# Fitting a Minibinder to a Tetratricopeptide Repeat Protein

The surface covered by the binder was a stretch of helices and connecting loops, part greasy and part polar, on a tetratricopeptide repeat protein from an unclassified Spirochaetota bacterium. The binder was a helical miniprotein of 63 residues.

Target sequence: MNVNDLLEEGRRSLKTKNYFTALDYFKQAYEIETDNPEVHYYLGITYGRMRRYEKSIEHLELVLKSELAFIHKIHVKMILGYIYTIQEKYDRALELFMSVVKSGIETAQAYAAIGYIMHKKGEVKEAIMNLYRAIEIDPKNANAHNSLGFILAEENINLDEALEECRKAVDLDPDNPAYLDSLGWVYYKMGKLPHAKSYIARALKHAPENEEIKKHLETIINS

Starting binder: MEKNLTELEKKAISLVMTRIFSPSREDYGSAKDMLEQLIKAGVKTDKKEIEKLFKEILKELEE

Here is the predicted structure of the unmutated complex.
Amino acid sequence: MNVNDLLEEGRRSLKTKNYFTALDYFKQAYEIETDNPEVHYYLGITYGRMRRYEKSIEHLELVLKSELAFIHKIHVKMILGYIYTIQEKYDRALELFMSVVKSGIETAQAYAAIGYIMHKKGEVKEAIMNLYRAIEIDPKNANAHNSLGFILAEENINLDEALEECRKAVDLDPDNPAYLDSLGWVYYKMGKLPHAKSYIARALKHAPENEEIKKHLETIINS
Amino acid sequence: MEKNLTELEKKAISLVMTRIFSPSREDYGSAKDMLEQLIKAGVKTDKKEIEKLFKEILKELEE
Repeated sequence: MNVNDLLEEGRRSLKTKNYFTALDYFKQAYEIETDNPEVHYYLGITYGRMRRYEKSIEHLELVLKSELAFIHKIHVKMILGYIYTIQEKYDRALELFMSVVKSGIETAQAYAAIGYIMHKKGEVKEAIMNLYRAIEIDPKNANAHNSLGFILAEENINLDEALEECRKAVDLDPDNPAYLDSLGWVYYKMGKLPHAKSYIARALKHAPENEEIKKHLETIINS
Repeated sequence: MEKNLTELEKKAISLVMTRIFSPSREDYGSAKDMLEQLIKAGVKTDKKEIEKLFKEILKELEE
């Protein structure tokens, strides 16, 4: 098979979520054309879907340096931004998400990610501003609602609004452990301990090894 | 190299990216197909054909 045939079969495998099969096709394409940026693009996506983040970064950073079209690079910047956020490499993640919005591609996800990162860096006002922008663009972005609600509660700014925002996130994705944790934390900040314990316990059911959620539960129990 | 994007292109790409990173939405599958079309068009197709594709994306995804 030539490179184009291998890329086509790899893309079909990605569409059906057969990631090992997709990776095999894209690796064969790589062996034929080791400096083909489109091959790097699909390898990077596939490794990222498989949570092989170091390999994903390796290939996707090469795409950013390549002659591939603007749309490839925007997609890649978003993916890398999320990966670097997971790795707590906030400066690089922020640079990538900011690059996307500064180029005129304004997405709720990019603004929500910027807001999350700004809060992690201690920039509370900037975090809130970006999260409101994300919600304005897409009122159904659960991450933006959750982050805004958590920040408002953590900073003790407006607990009623914090509750409303965290409830919205849970309504949008009811089994998400991060959203359940944030909602429980808001109830804790409000002094509603039975509700707080209930939501934190439910969060741990879905993410039993999450150390941050465990810490929240200990705080609530020992209060 | 800085890309000179029309307002049409910015809006269409923004919608596709929003939907691509929102997998629980009912239009997620359509957005993935549109991303693939944009990628293929960028490799194979002239600017006028790409602009036509952007207009089709906006019609389908915009509310």

Every structure and outcome here was computed, and none was measured. Each step mutated the best design so far, called the template, and was judged against it. Mutated positions always belong to the binder, and the residues they touch belong to the target.

## The first helix and its flanking loops

Step 1 changed I to M at position 20, a first-helix residue that only grazed H75. Following this mutation, the target was predicted to be bound less well than by the template. Methionine did settle against H75, so the contacts left the loss unexplained.

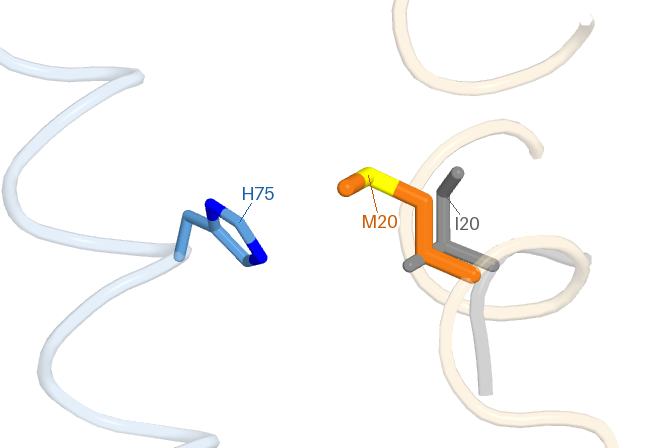
I to M at position 20 is shown beside H75, with the old side chain gray, the new one orange and the target's residues blue. These views use one predicted model apiece and draw its polar contacts as dashes; the text goes by what most predictions agree on, which may be fewer bonds.

Step 2 changed K to N at position 3, in the opening loop, where lysine lay against F70. The variant was expected to bind about as strongly as the template, which stayed in place. Asparagine made no lasting contact, suggesting that the lysine had contributed little.

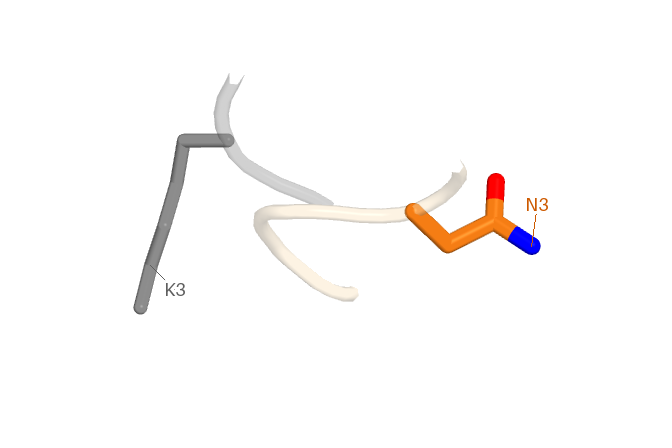
K to N at position 3 is shown with the old binder laid onto the new pose and no target residue near enough to draw.

Step 3 tried K to Q at position 3, replacing the same neighbour of F70. The result was modelled as about as tight a binder as the template and was not adopted. Glutamine also let go of F70, so this contact again appeared dispensable.

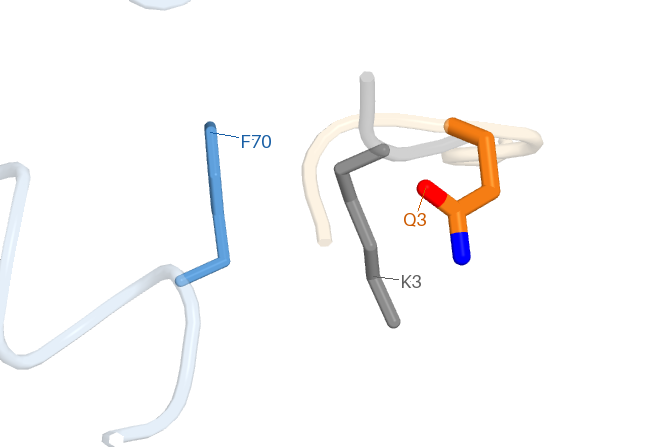
K to Q at position 3 is shown with F70.

Step 4 changed S to A at position 22, where a loop serine hydrogen-bonded to Q109. Following this mutation, predicted binding was far worse, and the binder could not be placed reliably. Alanine lacks the hydroxyl, which may have secured the loop against Q109.

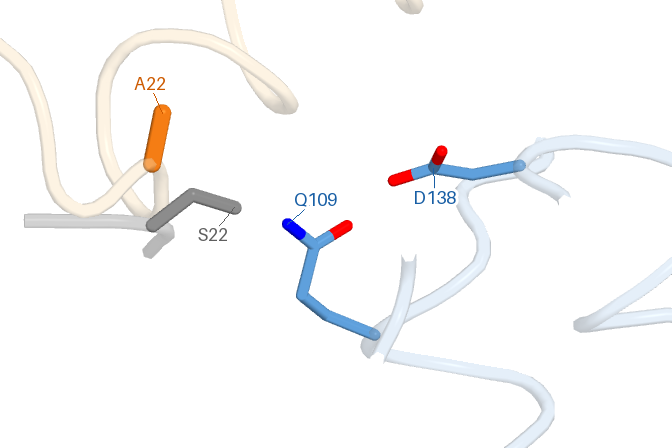
S to A at position 22 is shown with Q109 and D138.

Step 5 changed T to V at position 18, a first-helix residue whose backbone hydrogen-bonded to Q109. The variant was expected to bind far less strongly, and its placement was uncertain. Valine has nearly the shape of threonine but a methyl in place of the hydroxyl, so the site probably needed a polar group.

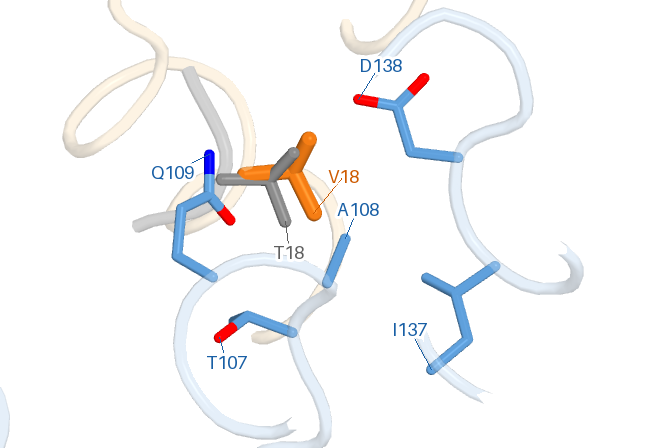
T to V at position 18 is shown with T107, A108 and Q109.

Step 6 combined M to V at position 17, I to W at 20, F to L at 21 and R to M at 25. M17 had rested on I71, I74 and H75, and I20 had brushed H75. F21 had lain against H75, M78, I79, Y82 and Q109, while R25 formed a salt bridge with D138. The result was modelled as a far looser binder, with no dependable pose. Shrinking two hydrophobic contact residues was a plausible cause, though no mutation could be singled out.

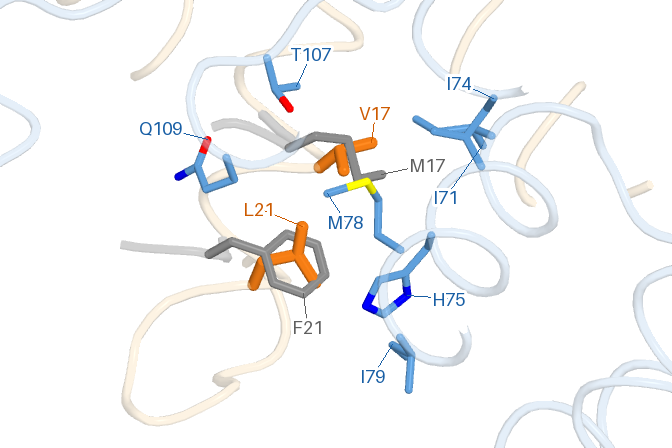
F to L at position 21 and M to V at 17 are shown with I71, I74, H75, M78 and I79.

## The Q109 region and the binder's tail

Step 7 changed L to P at position 5, T to D at 18, S to T at 24 and E to G at 62. L5 had touched F70 and T18 had bonded to Q109, while the other two had no stable partners. Following these mutations, the target was predicted to be bound better, and the variant became the template.

P5 stayed on F70, T24 reached D173, and G62 brushed R11, K15 and Y42. D18 nestled against T107, A108 and Q109 and hydrogen-bonded to the backbone of the last two. These begin a target helix, where exposed amide groups suit a carboxylate. The pose also shifted, bringing the binder's third helix onto I71 and H72, while binder D33 lost its salt bridge to target K15. Aspartate offered an attractive explanation, but it was never tested alone.

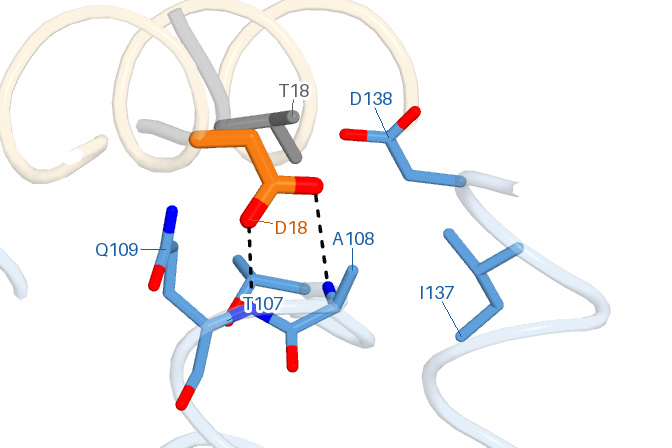
T to D at position 18 is shown with T107, A108 and Q109.

Step 8 changed S to H at position 14, F to I at 21, and E to I at both 60 and 63. S14 had hydrogen-bonded to the E106 backbone, F21 had covered the patch around M78, E60 had touched I71 and H72, and E63 had bonded to K15 and R49. The variant was expected to bind far less strongly, and no convincing pose emerged. Crowding at 14 or loss of the ring at 21 could have been responsible, as could the tail mutations.

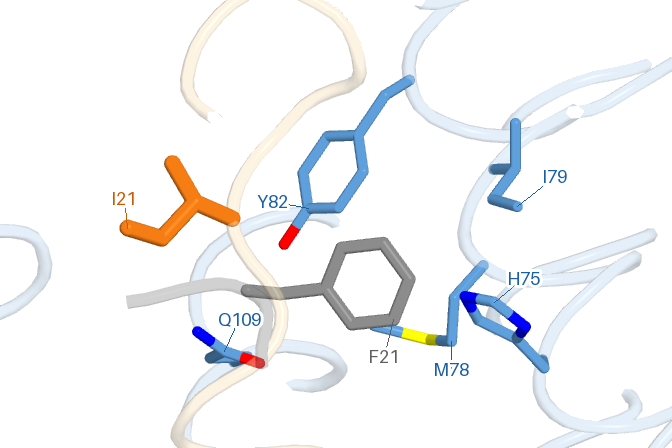
F to I at position 21 is shown with H75, M78, I79, Y82 and Q109.

Step 9 changed D to Y at position 18, L to D at 61 and E to Y at 63. D18 had held the backbone of A108 and Q109, L61 had leaned on I71 and H75, and E63 had paired with K15 and R49. The result was modelled as a far looser binder without a reliable placement. Tyrosine probably could not reproduce aspartate's short-range bonds, and a charge at 61 likely sat poorly against I71.

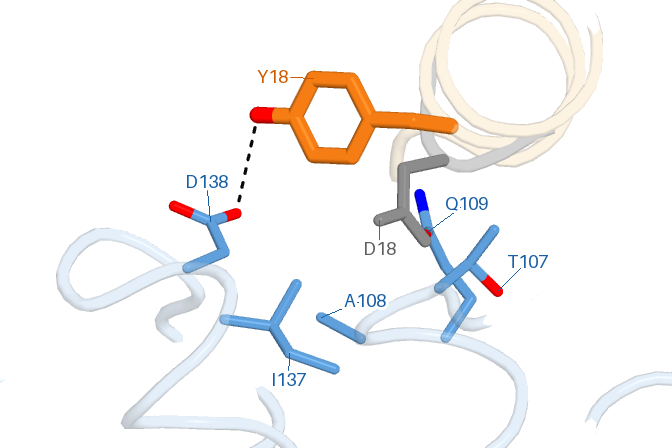
D to Y at position 18 is shown with T107, A108 and Q109.

Step 10 changed M to D at position 1, I to Y at 20 and S to T at 22. M1 had no steady partner, I20 skimmed H75, and S22 by now only skimmed Q109. Following these mutations, predicted binding was far worse and the pose was uncertain. Such faint contacts explained little, although positions 20 and 22 had each proved sensitive alone.

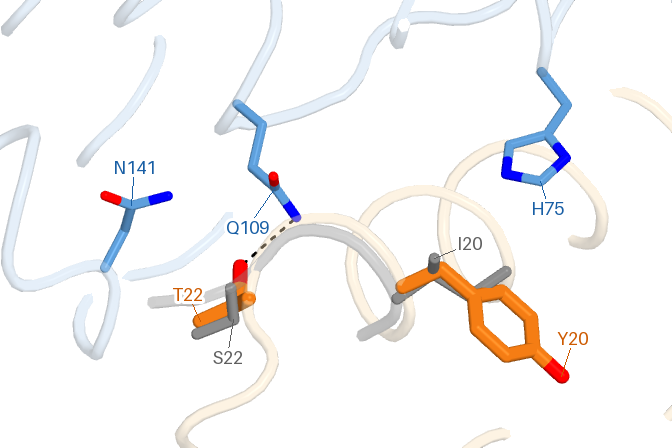
S to T at position 22 and I to Y at 20 are shown with H75, Q109 and N141.

## The patch from F70 to H75

Step 11 changed M to S at position 17, where methionine lay across I74, H75 and T107. The variant was expected to bind less strongly. Serine made only glancing contact with M78 and T107, and was probably too short and polar to fill the space.

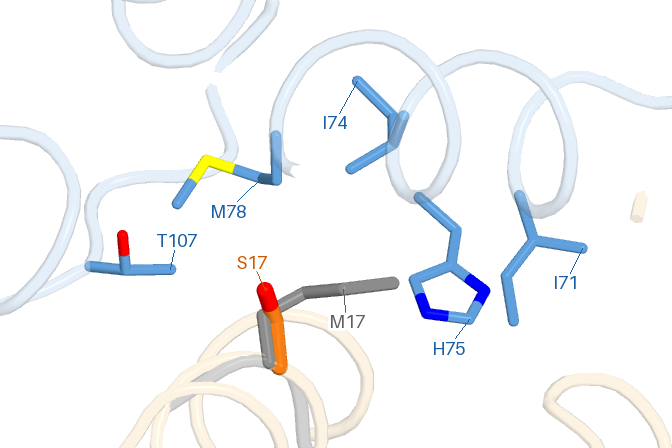
M to S at position 17 is shown with I74, H75, M78 and T107.

Step 12 changed K to N at position 3, S to T at 14, M to Q at 17 and L to R at 61. K3 had brushed F70, S14 had bonded to E106, and M17 and L61 had both pressed on H75 and nearby isoleucines. The result was modelled as a far looser binder that could not be positioned with confidence. Putting polar groups at two greasy contacts may have been costly, and the extra methyl at 14 may have added crowding.

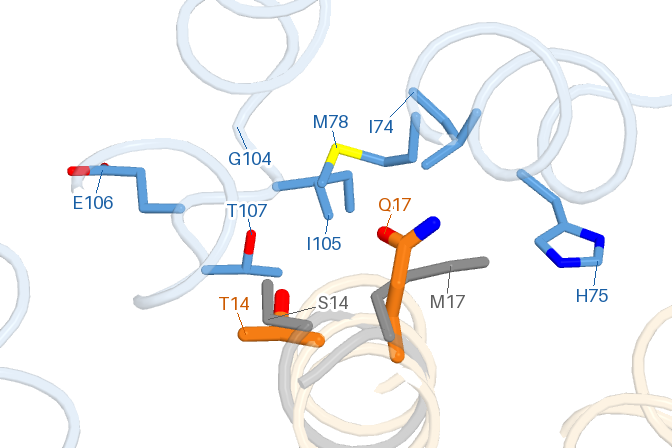
M to Q at position 17 and S to T at 14 are shown with I74, H75, I105, E106 and T107.

Step 13 changed M to R at position 1, E to Y at 60 and E to L at 63. M1 had been free, E60 had touched I71 and H72, and E63 had bonded to K15 and R49. Following these mutations, the target was predicted to be bound less well. R1 remained free, and Y60 covered A69, I71 and H72 but lost the backbone hydrogen bond to H72. L63 made only light contacts, and binder L61 left H75. The larger ring may have unseated the tail.

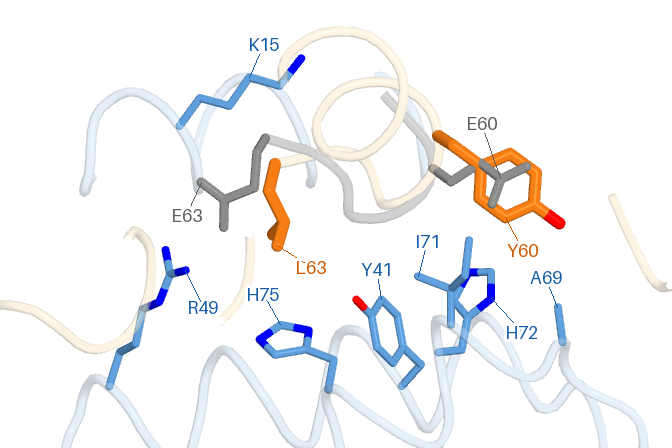
E to Y at position 60 and E to L at 63 are shown with K15, R49, A69, I71 and H72.

Step 14 changed M to N at position 1, K to R at 10, I to Y at 13 and E to D at 63. M1 had no partner, K10 had lain on G104 and I105, I13 had met F70, I71 and I105, and E63 had held K15 and R49. The variant was expected to bind less strongly. R10 and Y13 kept the same neighbours, but the shorter D63 lost the R49 salt bridge and binder I57 left I71. Either loss might have contributed.

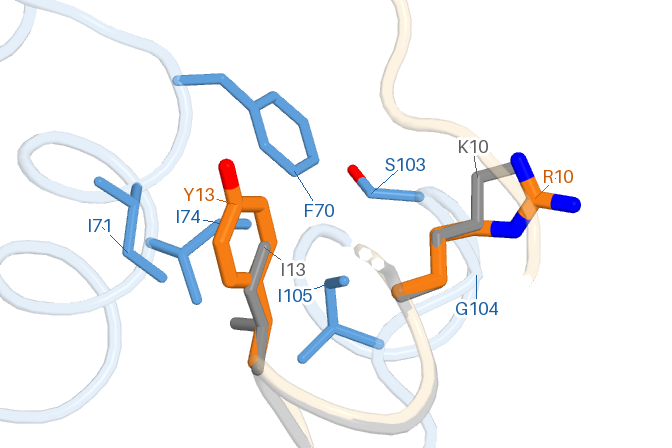
I to Y at position 13 and K to R at 10 are shown with F70, I71, G104 and I105.

## The helix face and the outer rim

Step 15 changed F to H at position 21, whose ring touched H75, M78, I79, Y82 and Q109. The result was modelled as about as tight a binder, and the template was retained. Histidine kept H75 and M78 and bonded through its backbone to Q109, but lost I79 and Y82. A flat ring may have been enough here, consistent with the poor showing of the leucine and isoleucine combinations.

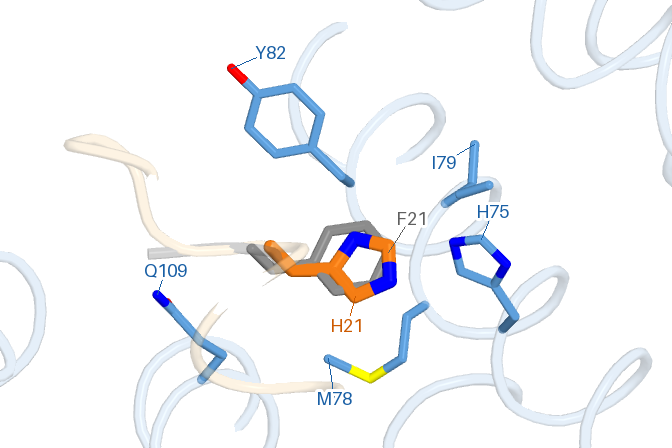
F to H at position 21 is shown with H75, M78, I79, Y82 and Q109.

Step 16 changed S to A at position 14, where serine hydrogen-bonded to the E106 backbone. Following this mutation, predicted binding improved, giving a new template. Alanine tucked against I105 and T107, and binder R25 regained its salt bridge to D138. A small, helix-favoring methyl group apparently outweighed the hydrogen bond, and a tight space would also fit the earlier results with histidine and threonine.

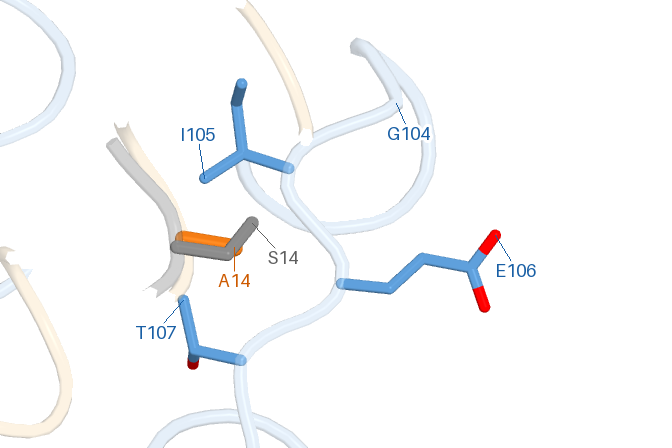
S to A at position 14 is shown with I105, E106 and T107.

Step 17 changed E to P at position 26, E to Q at 60 and E to I at 63. E26 had no stable contact, E60 had touched I71 and H72, and E63 now only grazed K15. The variant was expected to bind more strongly and became the template. P26 stayed clear of the target, Q60 kept I71 and the backbone bond to H72, and I63 lightly touched L14, I45, H75 and their surroundings. Binder L61 gained a backbone hydrogen bond to Y42. Shedding negative charge or stiffening the loop may have helped, but the effects could not be separated.

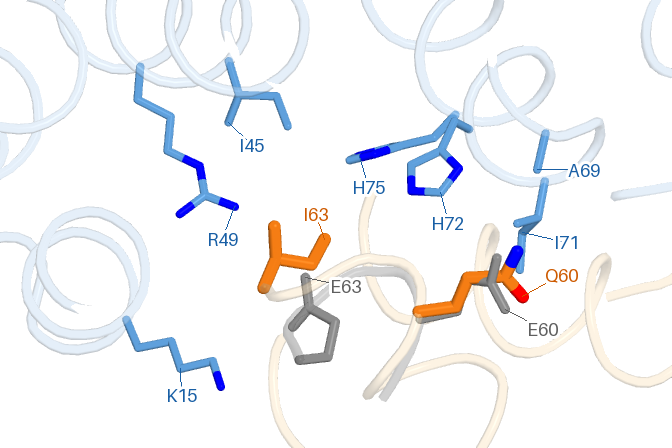
E to Q at position 60 and E to I at 63 are shown with K15, I45, I71, H72 and H75.

Step 18 changed S to T at position 30, a loop residue without a steady partner. The result was modelled as a tighter binder and was carried forward. Threonine found no partner either, while binder A14 lost T107 and binder R25 lost D138, so the contacts did not account for the gain.

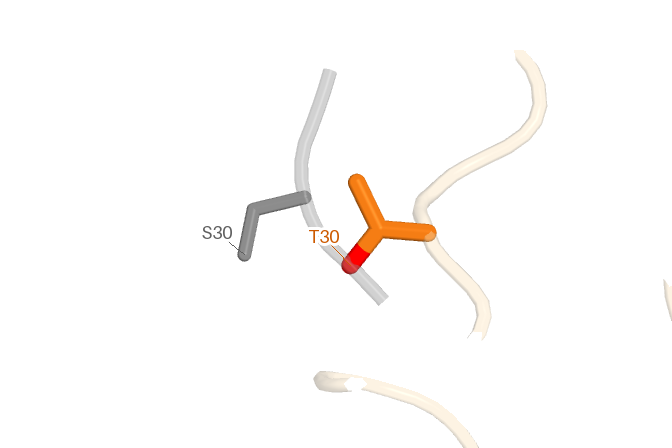
S to T at position 30 is shown with no target residue near enough to draw.

## What the target wants

The best design carried the mutations of steps 7, 16, 17 and 18. It was predicted to bind far better than the starting binder, with a confidently modelled interface.

Final binder: MEKNPTELEKKAIALVMDRIFSPTRPDYGTAKDMLEQLIKAGVKTDKKEIEKLFKEILKQLGI

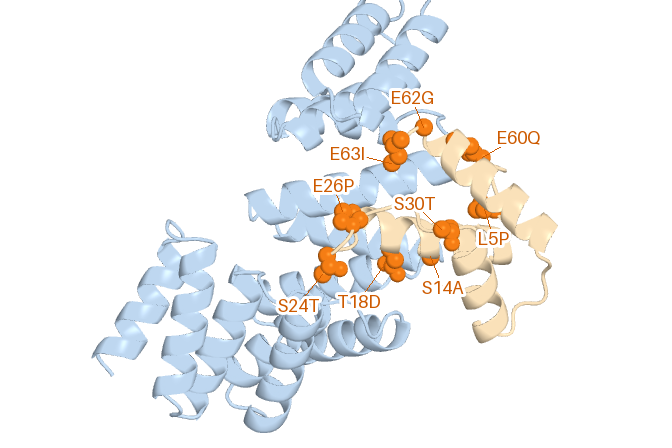
The final complex is shown with the target pale blue, the binder pale orange and the side chains that differ from the start as orange spheres.

The predictions favored a first helix with a largely nonpolar face: isoleucine at 13 against F70, I71 and I105, a small alanine at 14, a long methionine at 17 on I74 and H75, and a flat ring at 21 near M78. Within that face, they favored a short polar residue at 18, with aspartate bonding to the backbone of A108 and Q109. In the tail, the preferred design placed Q60 and L61 against I71, with backbone hydrogen bonds to H72, Y41 and Y42, and rested I63 on H75.

Single mutations argued against methionine at 20, serine at 17, and removing the hydroxyl at 18 or 22 in favor of a nonpolar side chain. Less certainly, because the evidence came from combinations, the predictions discouraged bulk at 14, 18, 20 and 60, aliphatic residues at 21, and charge at 61.